Student: What is the starting design, and how does it sit on its target?

Tutor: It is a 94-residue minibinder against a bacterial PPC domain-containing DNA-binding protein. All structures and binding outcomes here come from computation, not measurement.

Student: The target sequence is: MKIQQLADVEGRRSFAMVCDRGDDPVEALAAAAKRFDLSGASLTGIGAFSGVTLGFFDRIRRDYARRVIRERVEVVSLVGNVALDAGEPRVHAHVVVARYDGSALGGHLLGGTVDPTLEIMIVESPATLRRRIDPATGLALLDIDWAGS

The starting binder is: GLEERKEIVRELFEEDDQYELKKFANSLFEDAKEIEDEEERKEALEELKELFDFALEKADEWFEKNPDPKSDDYFQLAYAVSQVKKMKEAYYLQ

Backbone model:
């Protein structure tokens, strides 16, 4: 993968990231978030995978049910964010992918294999974004209550 | 062959081209996974394991000479190493 800073507007940075064939987009985003000390960002992307694992949260198991797609798919959308989870950057992204026949599937992006490219825009948040464990689900949910900060 | 691929790896380290090193490794691994014949695929992946062990050895040498974790070259190689290790694990778990 390559990543380049495009701008810095009053401490809010933007980046273009290009994943190459064989890159895992979740690992690439995590590496970039760590490299640039991202404490809050929005993510958007388009591209293609040769394989992808989608997740759907199962409230009973308190874990993701997995769907593995082992074929070339178009990444119609990748949307997500970066926020701190216990002080470390965590990537949370969803995708919609399209198969050759035009059918589409979506879910939580658990992992994938880029082929031939994935193009991601990263826009830093004006403030730190944080996650906190939700007792009801066990998920690290985005916590945006800064009215008392 | 393996010896030619080792030469490419050595040249990419000599040129400090860690981005191209990772692309080269990825391309070889993805091509090997697409081999339809199971025995041929196994042989290709085993040869890649030896190449990847050679690349990881060269990476360790590079890190000893280049200890600044904030440099772009350090970041690129650290990312490449993590991906090479993941590719090796995927082979062993299949």
């Amino acid at each position: 993968m390559k990543i380049q800073q495009l701008a810095d507007v009053e401490g809010r940075r933007s980046f273009a990231m290009v994943c190459d064939r064989g890159d895992d987009p979740v690992e690439a985003l995590a590496a970039a978030a760590k490299r640039f000390d991202l404490s809050g960002a929005s993510l958007t992307g388009i591209g293609a995978f040769s394989g992808v694992t989608l997740g759907f949260f199962d409230r009973i198991r308190r874990d993701y049910a997995r769907r593995v797609i082992r074929e070339r798919v178009e990444v119609v959308s990748l949307v997500g964010n970066v926020a701190l989870d216990a002080g470390e950057p965590r990537v949370h992204a969803h995708v919609v992918v399209a198969r050759y026949d035009g059918s589409a599937l979506g879910g939580h992006l658990l992992g994938g294999t880029v082929d031939p490219t994935l193009e991601i825009m990263i826009v830093e948040s004006p403030a730190t974004l944080r996650r906190r464990i939700d007792p009801a689900t066990g998920l690290a949910l985005l916590d945006i209550d800064w009215a008392g900060s | 062959g393996l010896e030619e691929r080792k030469e490419i790896v050595r040249e990419l380290f000599e040129e400090d081209d860690q981005y191209e090193l990772k692309k080269f490794a990825n391309s070889l691994f993805e091509d090997a996974k697409e081999i339809e014949d199971e025995e041929e695929r196994k042989e290709a992946l085993e040869e890649l394991k030896e190449l990847f062990d050679f690349a990881l050895e060269k990476a360790d040498e590079w890190f000893e000479k280049n200890p600044d974790p904030k440099s772009d070259d350090y970041f690129q190689l650290a990312y490449a190493v993590s991906q090479v290790k993941k590719m090796k694990e995927a082979y062993y778990l299949q």

Which parts meet?

Tutor: Two binder helices form the interface. On helix 2, Y19, K22 and K23 meet the target's M1, K2, D20 and D23, while N26, E30, D31 and E34 gather around its R21 and G22. On helix 4, F75 and Y79 cover the target's M1 and helical alanines A28 and A31, D72 pairs with its R35, and Q83 and K86 reach its E27. Each round is compared with the incumbent, the best design so far.

Student: Does Y19L make a better or a worse binder?

Tutor: A worse one, by prediction. The binder's Y19 packs against the target's M1, K2 and D20 and hydrogen-bonds to D20. With leucine, the binder has no reliable pose. Leucine lacks both the ring and the hydroxyl, and either could matter.

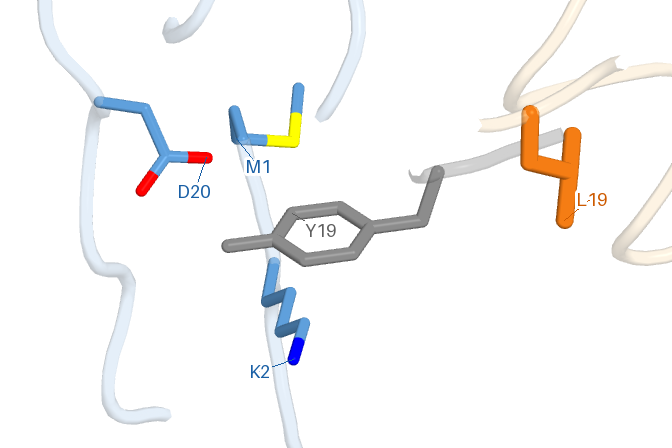
Y19L beside target M1, K2 and D20, with the old side chain gray, the new one orange and target residues blue. In every panel, a dashed line is a polar contact in that particular model; the text follows the consensus of the predictions, so the two can differ.

Student: Do Y19L, K22R and K23A together lose or gain affinity?

Tutor: They are predicted to lose it. The binder's K22 forms a salt bridge with target D23, and its K23 rests on target D20; the variant cannot be placed with confidence. Y19L is unfavorable alone, so this says little about the other two edits.

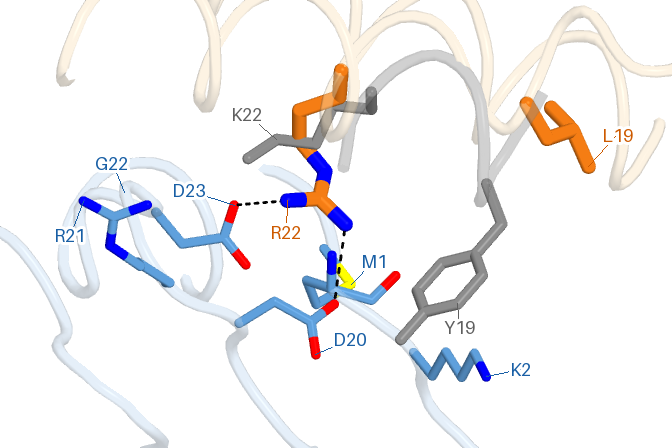
K22R and Y19L near target M1, K2, D20, R21, G22 and D23.

Student: Verdict on Y19R, D72E and F75Y together?

Tutor: Detrimental, as modelled, with no dependable pose. Besides replacing the tyrosine, this lengthens the acid paired with target R35 and adds a hydroxyl to the ring lying on target M1, A31 and R35. No single edit can be blamed, though both replacements of Y19 remove an aromatic ring.

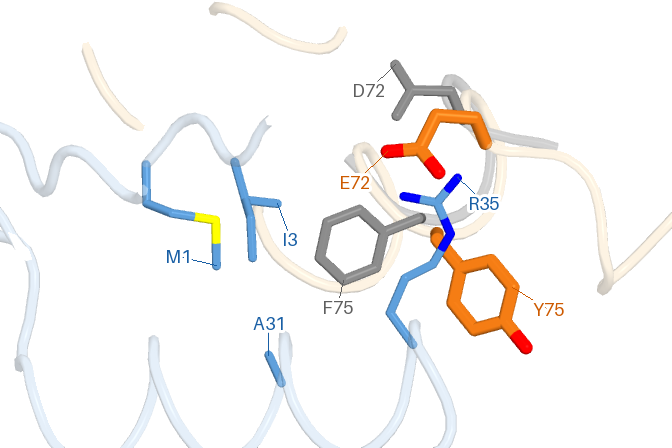
F75Y and D72E, laid onto the earlier design's pose, with target M1, I3, A31 and R35.

Student: If I order E34Q, should it bind better or worse?

Tutor: About the same, the prediction says, so the incumbent stays. The binder's E34 bridges to target R21 but also lies near the like-charged target D115. Glutamine only grazes R21. Losing an attraction and a repulsion together may cancel out.

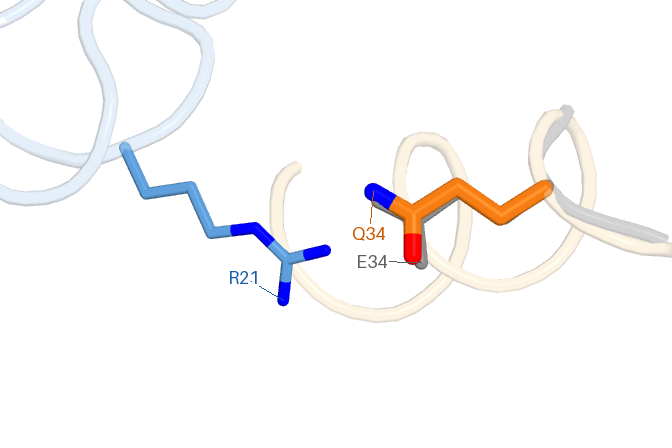
E34Q beside target R21.

Student: True or false: K22H weakens binding.

Tutor: True, it is predicted to be weaker. Lysine here bridges to target D23, whereas the histidine variant has an uncertain pose. Histidine is shorter and mostly neutral, so it probably cannot sustain that pairing.

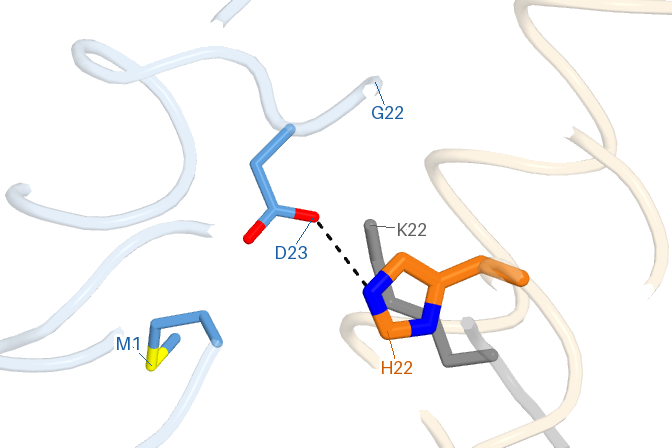
K22H near target M1, G22 and D23.

Student: Is Q83R affinity-enhancing, affinity-reducing or neutral?

Tutor: Strongly enhancing in the prediction, and it becomes the incumbent. The binder's glutamine hydrogen-bonds to target E27. Arginine makes that a salt bridge and adds a hydrogen bond to the backbone of target G22, while binder K22 and Y79 gain packing on target D23. Its long, charged side chain has several hydrogen-bond donors, which plausibly lets it hold the target's helix and loop at once.

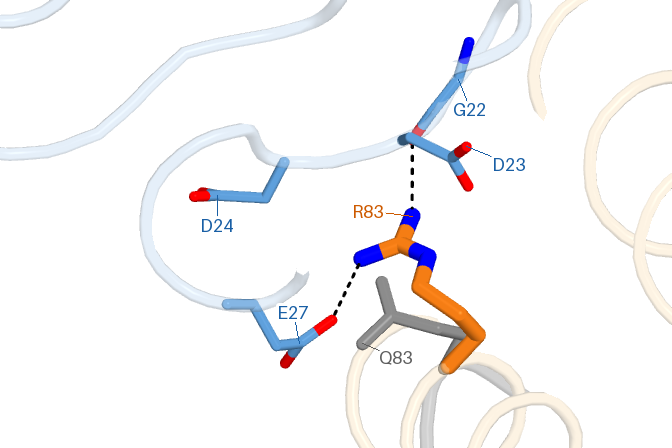
Q83R with target G22, D23, D24 and E27.

Student: Is the binder better or worse with K86H?

Tutor: Far worse, as computed. The binder's K86 packs on target E27 and forms a salt bridge with it; with histidine, the pose becomes unreliable. As at position 22, histidine seems a poor substitute for a lysine facing an acid.

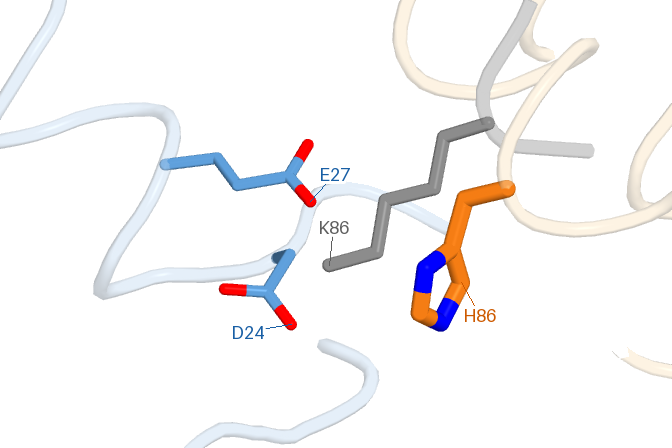
K86H near target D24 and E27.

Student: Does S27D gain or lose affinity?

Tutor: It gains predicted affinity and is carried forward. The binder's S27 hardly reaches target R21, but aspartate forms a salt bridge with it. Binder D31 and E34 already address that arginine, and another negative charge from this position appears to suit it.

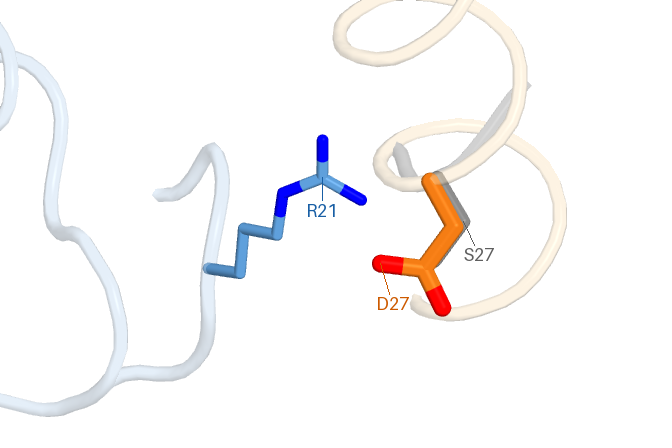
S27D beside target R21.

Student: What is the verdict on D72S?

Tutor: Detrimental, by prediction. The binder's aspartate bridges to target R35, which the short, uncharged serine only brushes. The lost charge pairing is the likely cost.

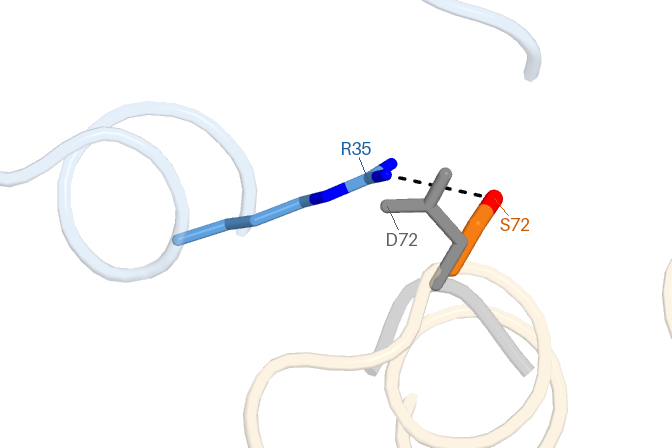
D72S beside target R35.

Student: Would S82G be a better or worse one to order?

Tutor: Neither; expected binding is about the same, and the serine stays. Neither residue makes a lasting target contact from this spot on binder helix 4. Glycine tends to destabilize helices, but no penalty is evident here.

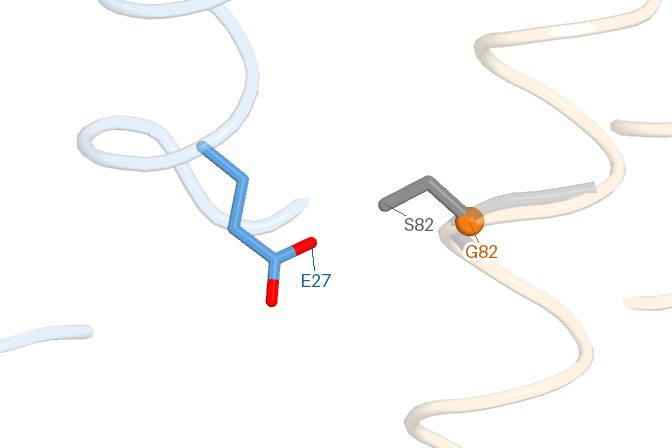
S82G near target E27.

Student: True or false: R83A makes a weaker binder.

Tutor: True, it is predicted to be much weaker. Alanine can supply neither the salt bridge to target E27 nor the hydrogen bond to the target's G22 backbone, and no trustworthy pose emerges. That supports the arginine's role as an anchor.

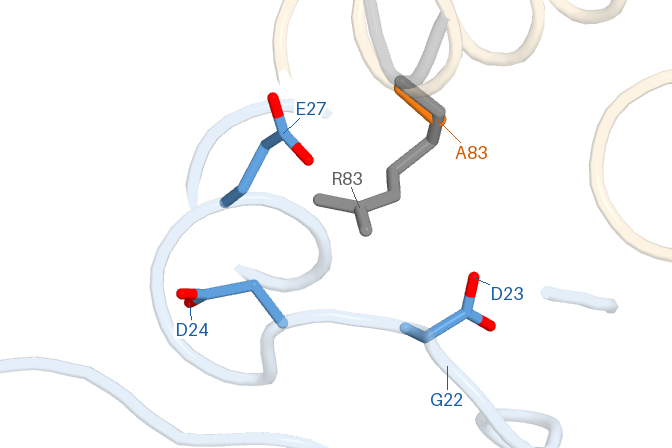
R83A, laid onto the earlier design's pose, with target G22, D23, D24 and E27.

Student: How would you classify D72E, Q76N and R83K together?

Tutor: Sharply affinity-reducing, as modelled. In the incumbent, D72 pairs with target R35, Q76 skims target M1, and R83 holds target G22 and E27. The variant's placement is uncertain. Lysine keeps the charge but lacks arginine's fan of donors, making it a suspect, although three simultaneous edits cannot prove that.

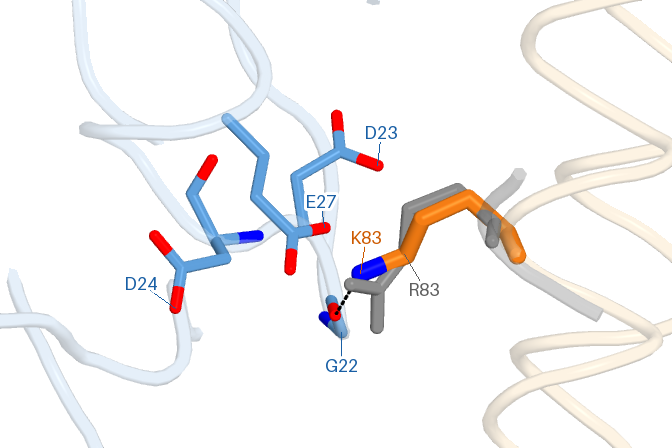
R83K with target G22, D23, D24 and E27.

Student: Does Q18F give a better or a worse binder?

Tutor: A better one, by prediction, and it becomes the incumbent. Neither glutamine nor phenylalanine at this helix 2 position touches the target consistently, and binder K86 even loses its salt bridge to target E27. The contacts do not explain the gain.

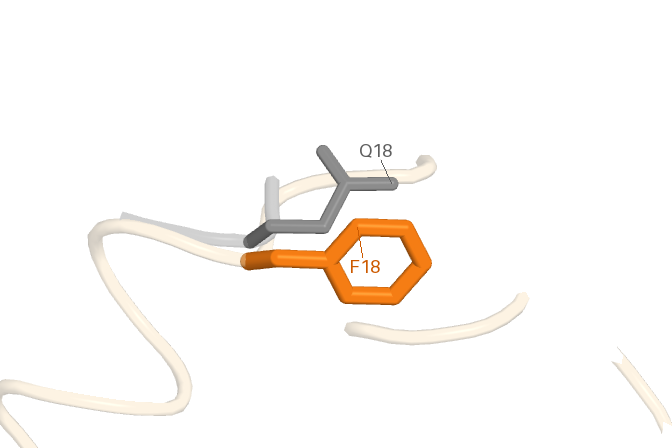
Q18F, with no target residue close enough to be drawn.

Student: Do K23I, E30L and A90P together lose or gain affinity?

Tutor: They gain computed affinity, and all three are kept. The binder's I23 packs on target D20, as the lysine does. Its E30 lies against target R21 and G22, whereas L30 lies against R21 and T113, perhaps because leucine suits the nonpolar parts of those side chains. Position 90, in a binder loop, has no lasting contact either way.

Elsewhere, binder Q94 gains a backbone hydrogen bond to target R70, and binder E34 is no longer close to target D115, while binder Y79 and S82 lose contacts with target E27. The credit cannot be assigned to any one edit.

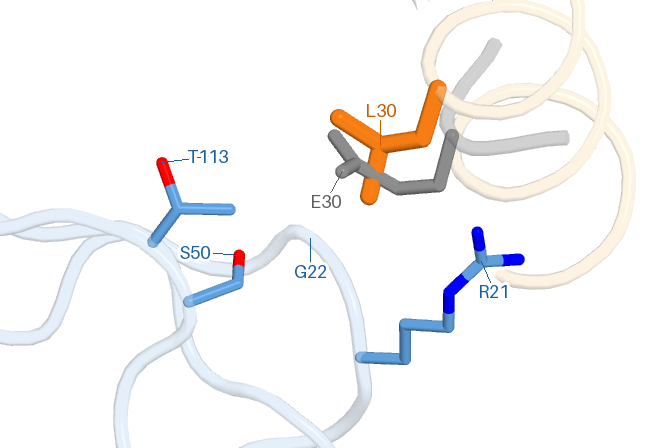
E30L with target R21, G22, S50 and T113.

Student: And the verdict on D72E alone?

Tutor: Neutral in the prediction, so aspartate stays. In this incumbent, D72 has only slight contact with target R35, and the same goes for glutamate. Binder Q76 gains a hydrogen bond to the backbone of target M1, without clear benefit. Since serine fares worse in an earlier round, negative charge may matter more here than length.

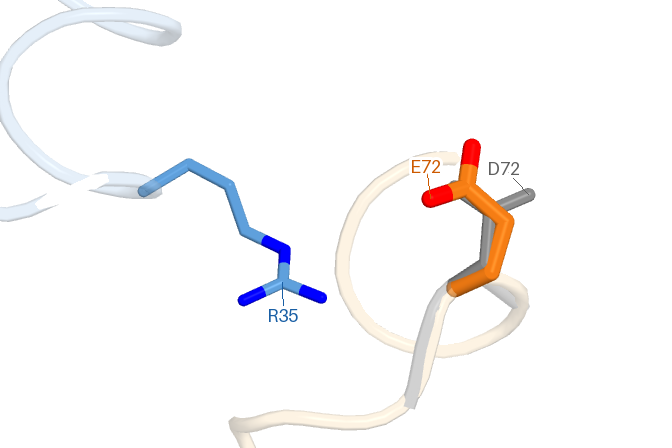
D72E beside target R35.

Student: Which design is best overall?

Tutor: The one carrying Q18F, K23I, S27D, E30L, Q83R and A90P. It is predicted to bind far better than the start, with a confidently modelled interface. Its sequence is: GLEERKEIVRELFEEDDFYELKIFANDLFLDAKEIEDEEERKEALEELKELFDFALEKADEWFEKNPDPKSDDYFQLAYAVSRVKKMKEPYYLQ

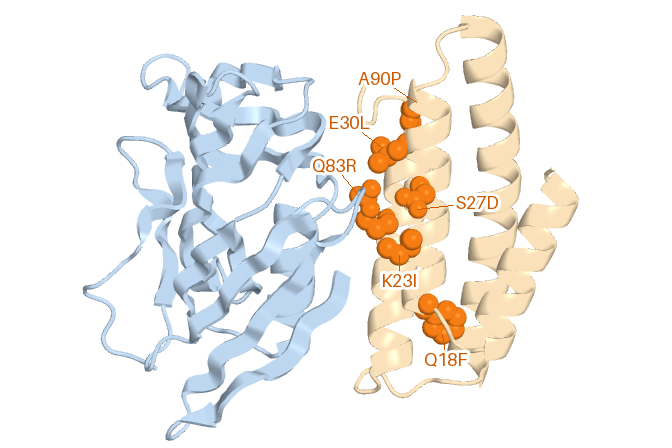
The whole final complex, with the target pale blue, the binder pale orange and side chains that differ from the start as orange spheres.

Student: So what does this target want from a binder?

Tutor: The predictions favor positive charges facing its acids: arginine at binder 83, spanning target E27 and the G22 backbone, and lysine at binder 22, pairing with target D20 and D23. Around target R21 they favor acids, notably aspartate at binder 27 alongside D31, while the charge at 34 is dispensable.

Target M1 and its surroundings are covered by the binder's aromatic Y19, F75 and Y79, and binder N26 hydrogen-bonds to the target's loop, though of these only Y19 is tested alone. Nonpolar residues at binder 23 and 30 are favored as part of a group with P90, and F18 helps for unclear reasons.

The predictions argue against leucine at binder 19, histidine at 22 or 86, serine in place of the acid at 72 and, especially, giving up the arginine at 83.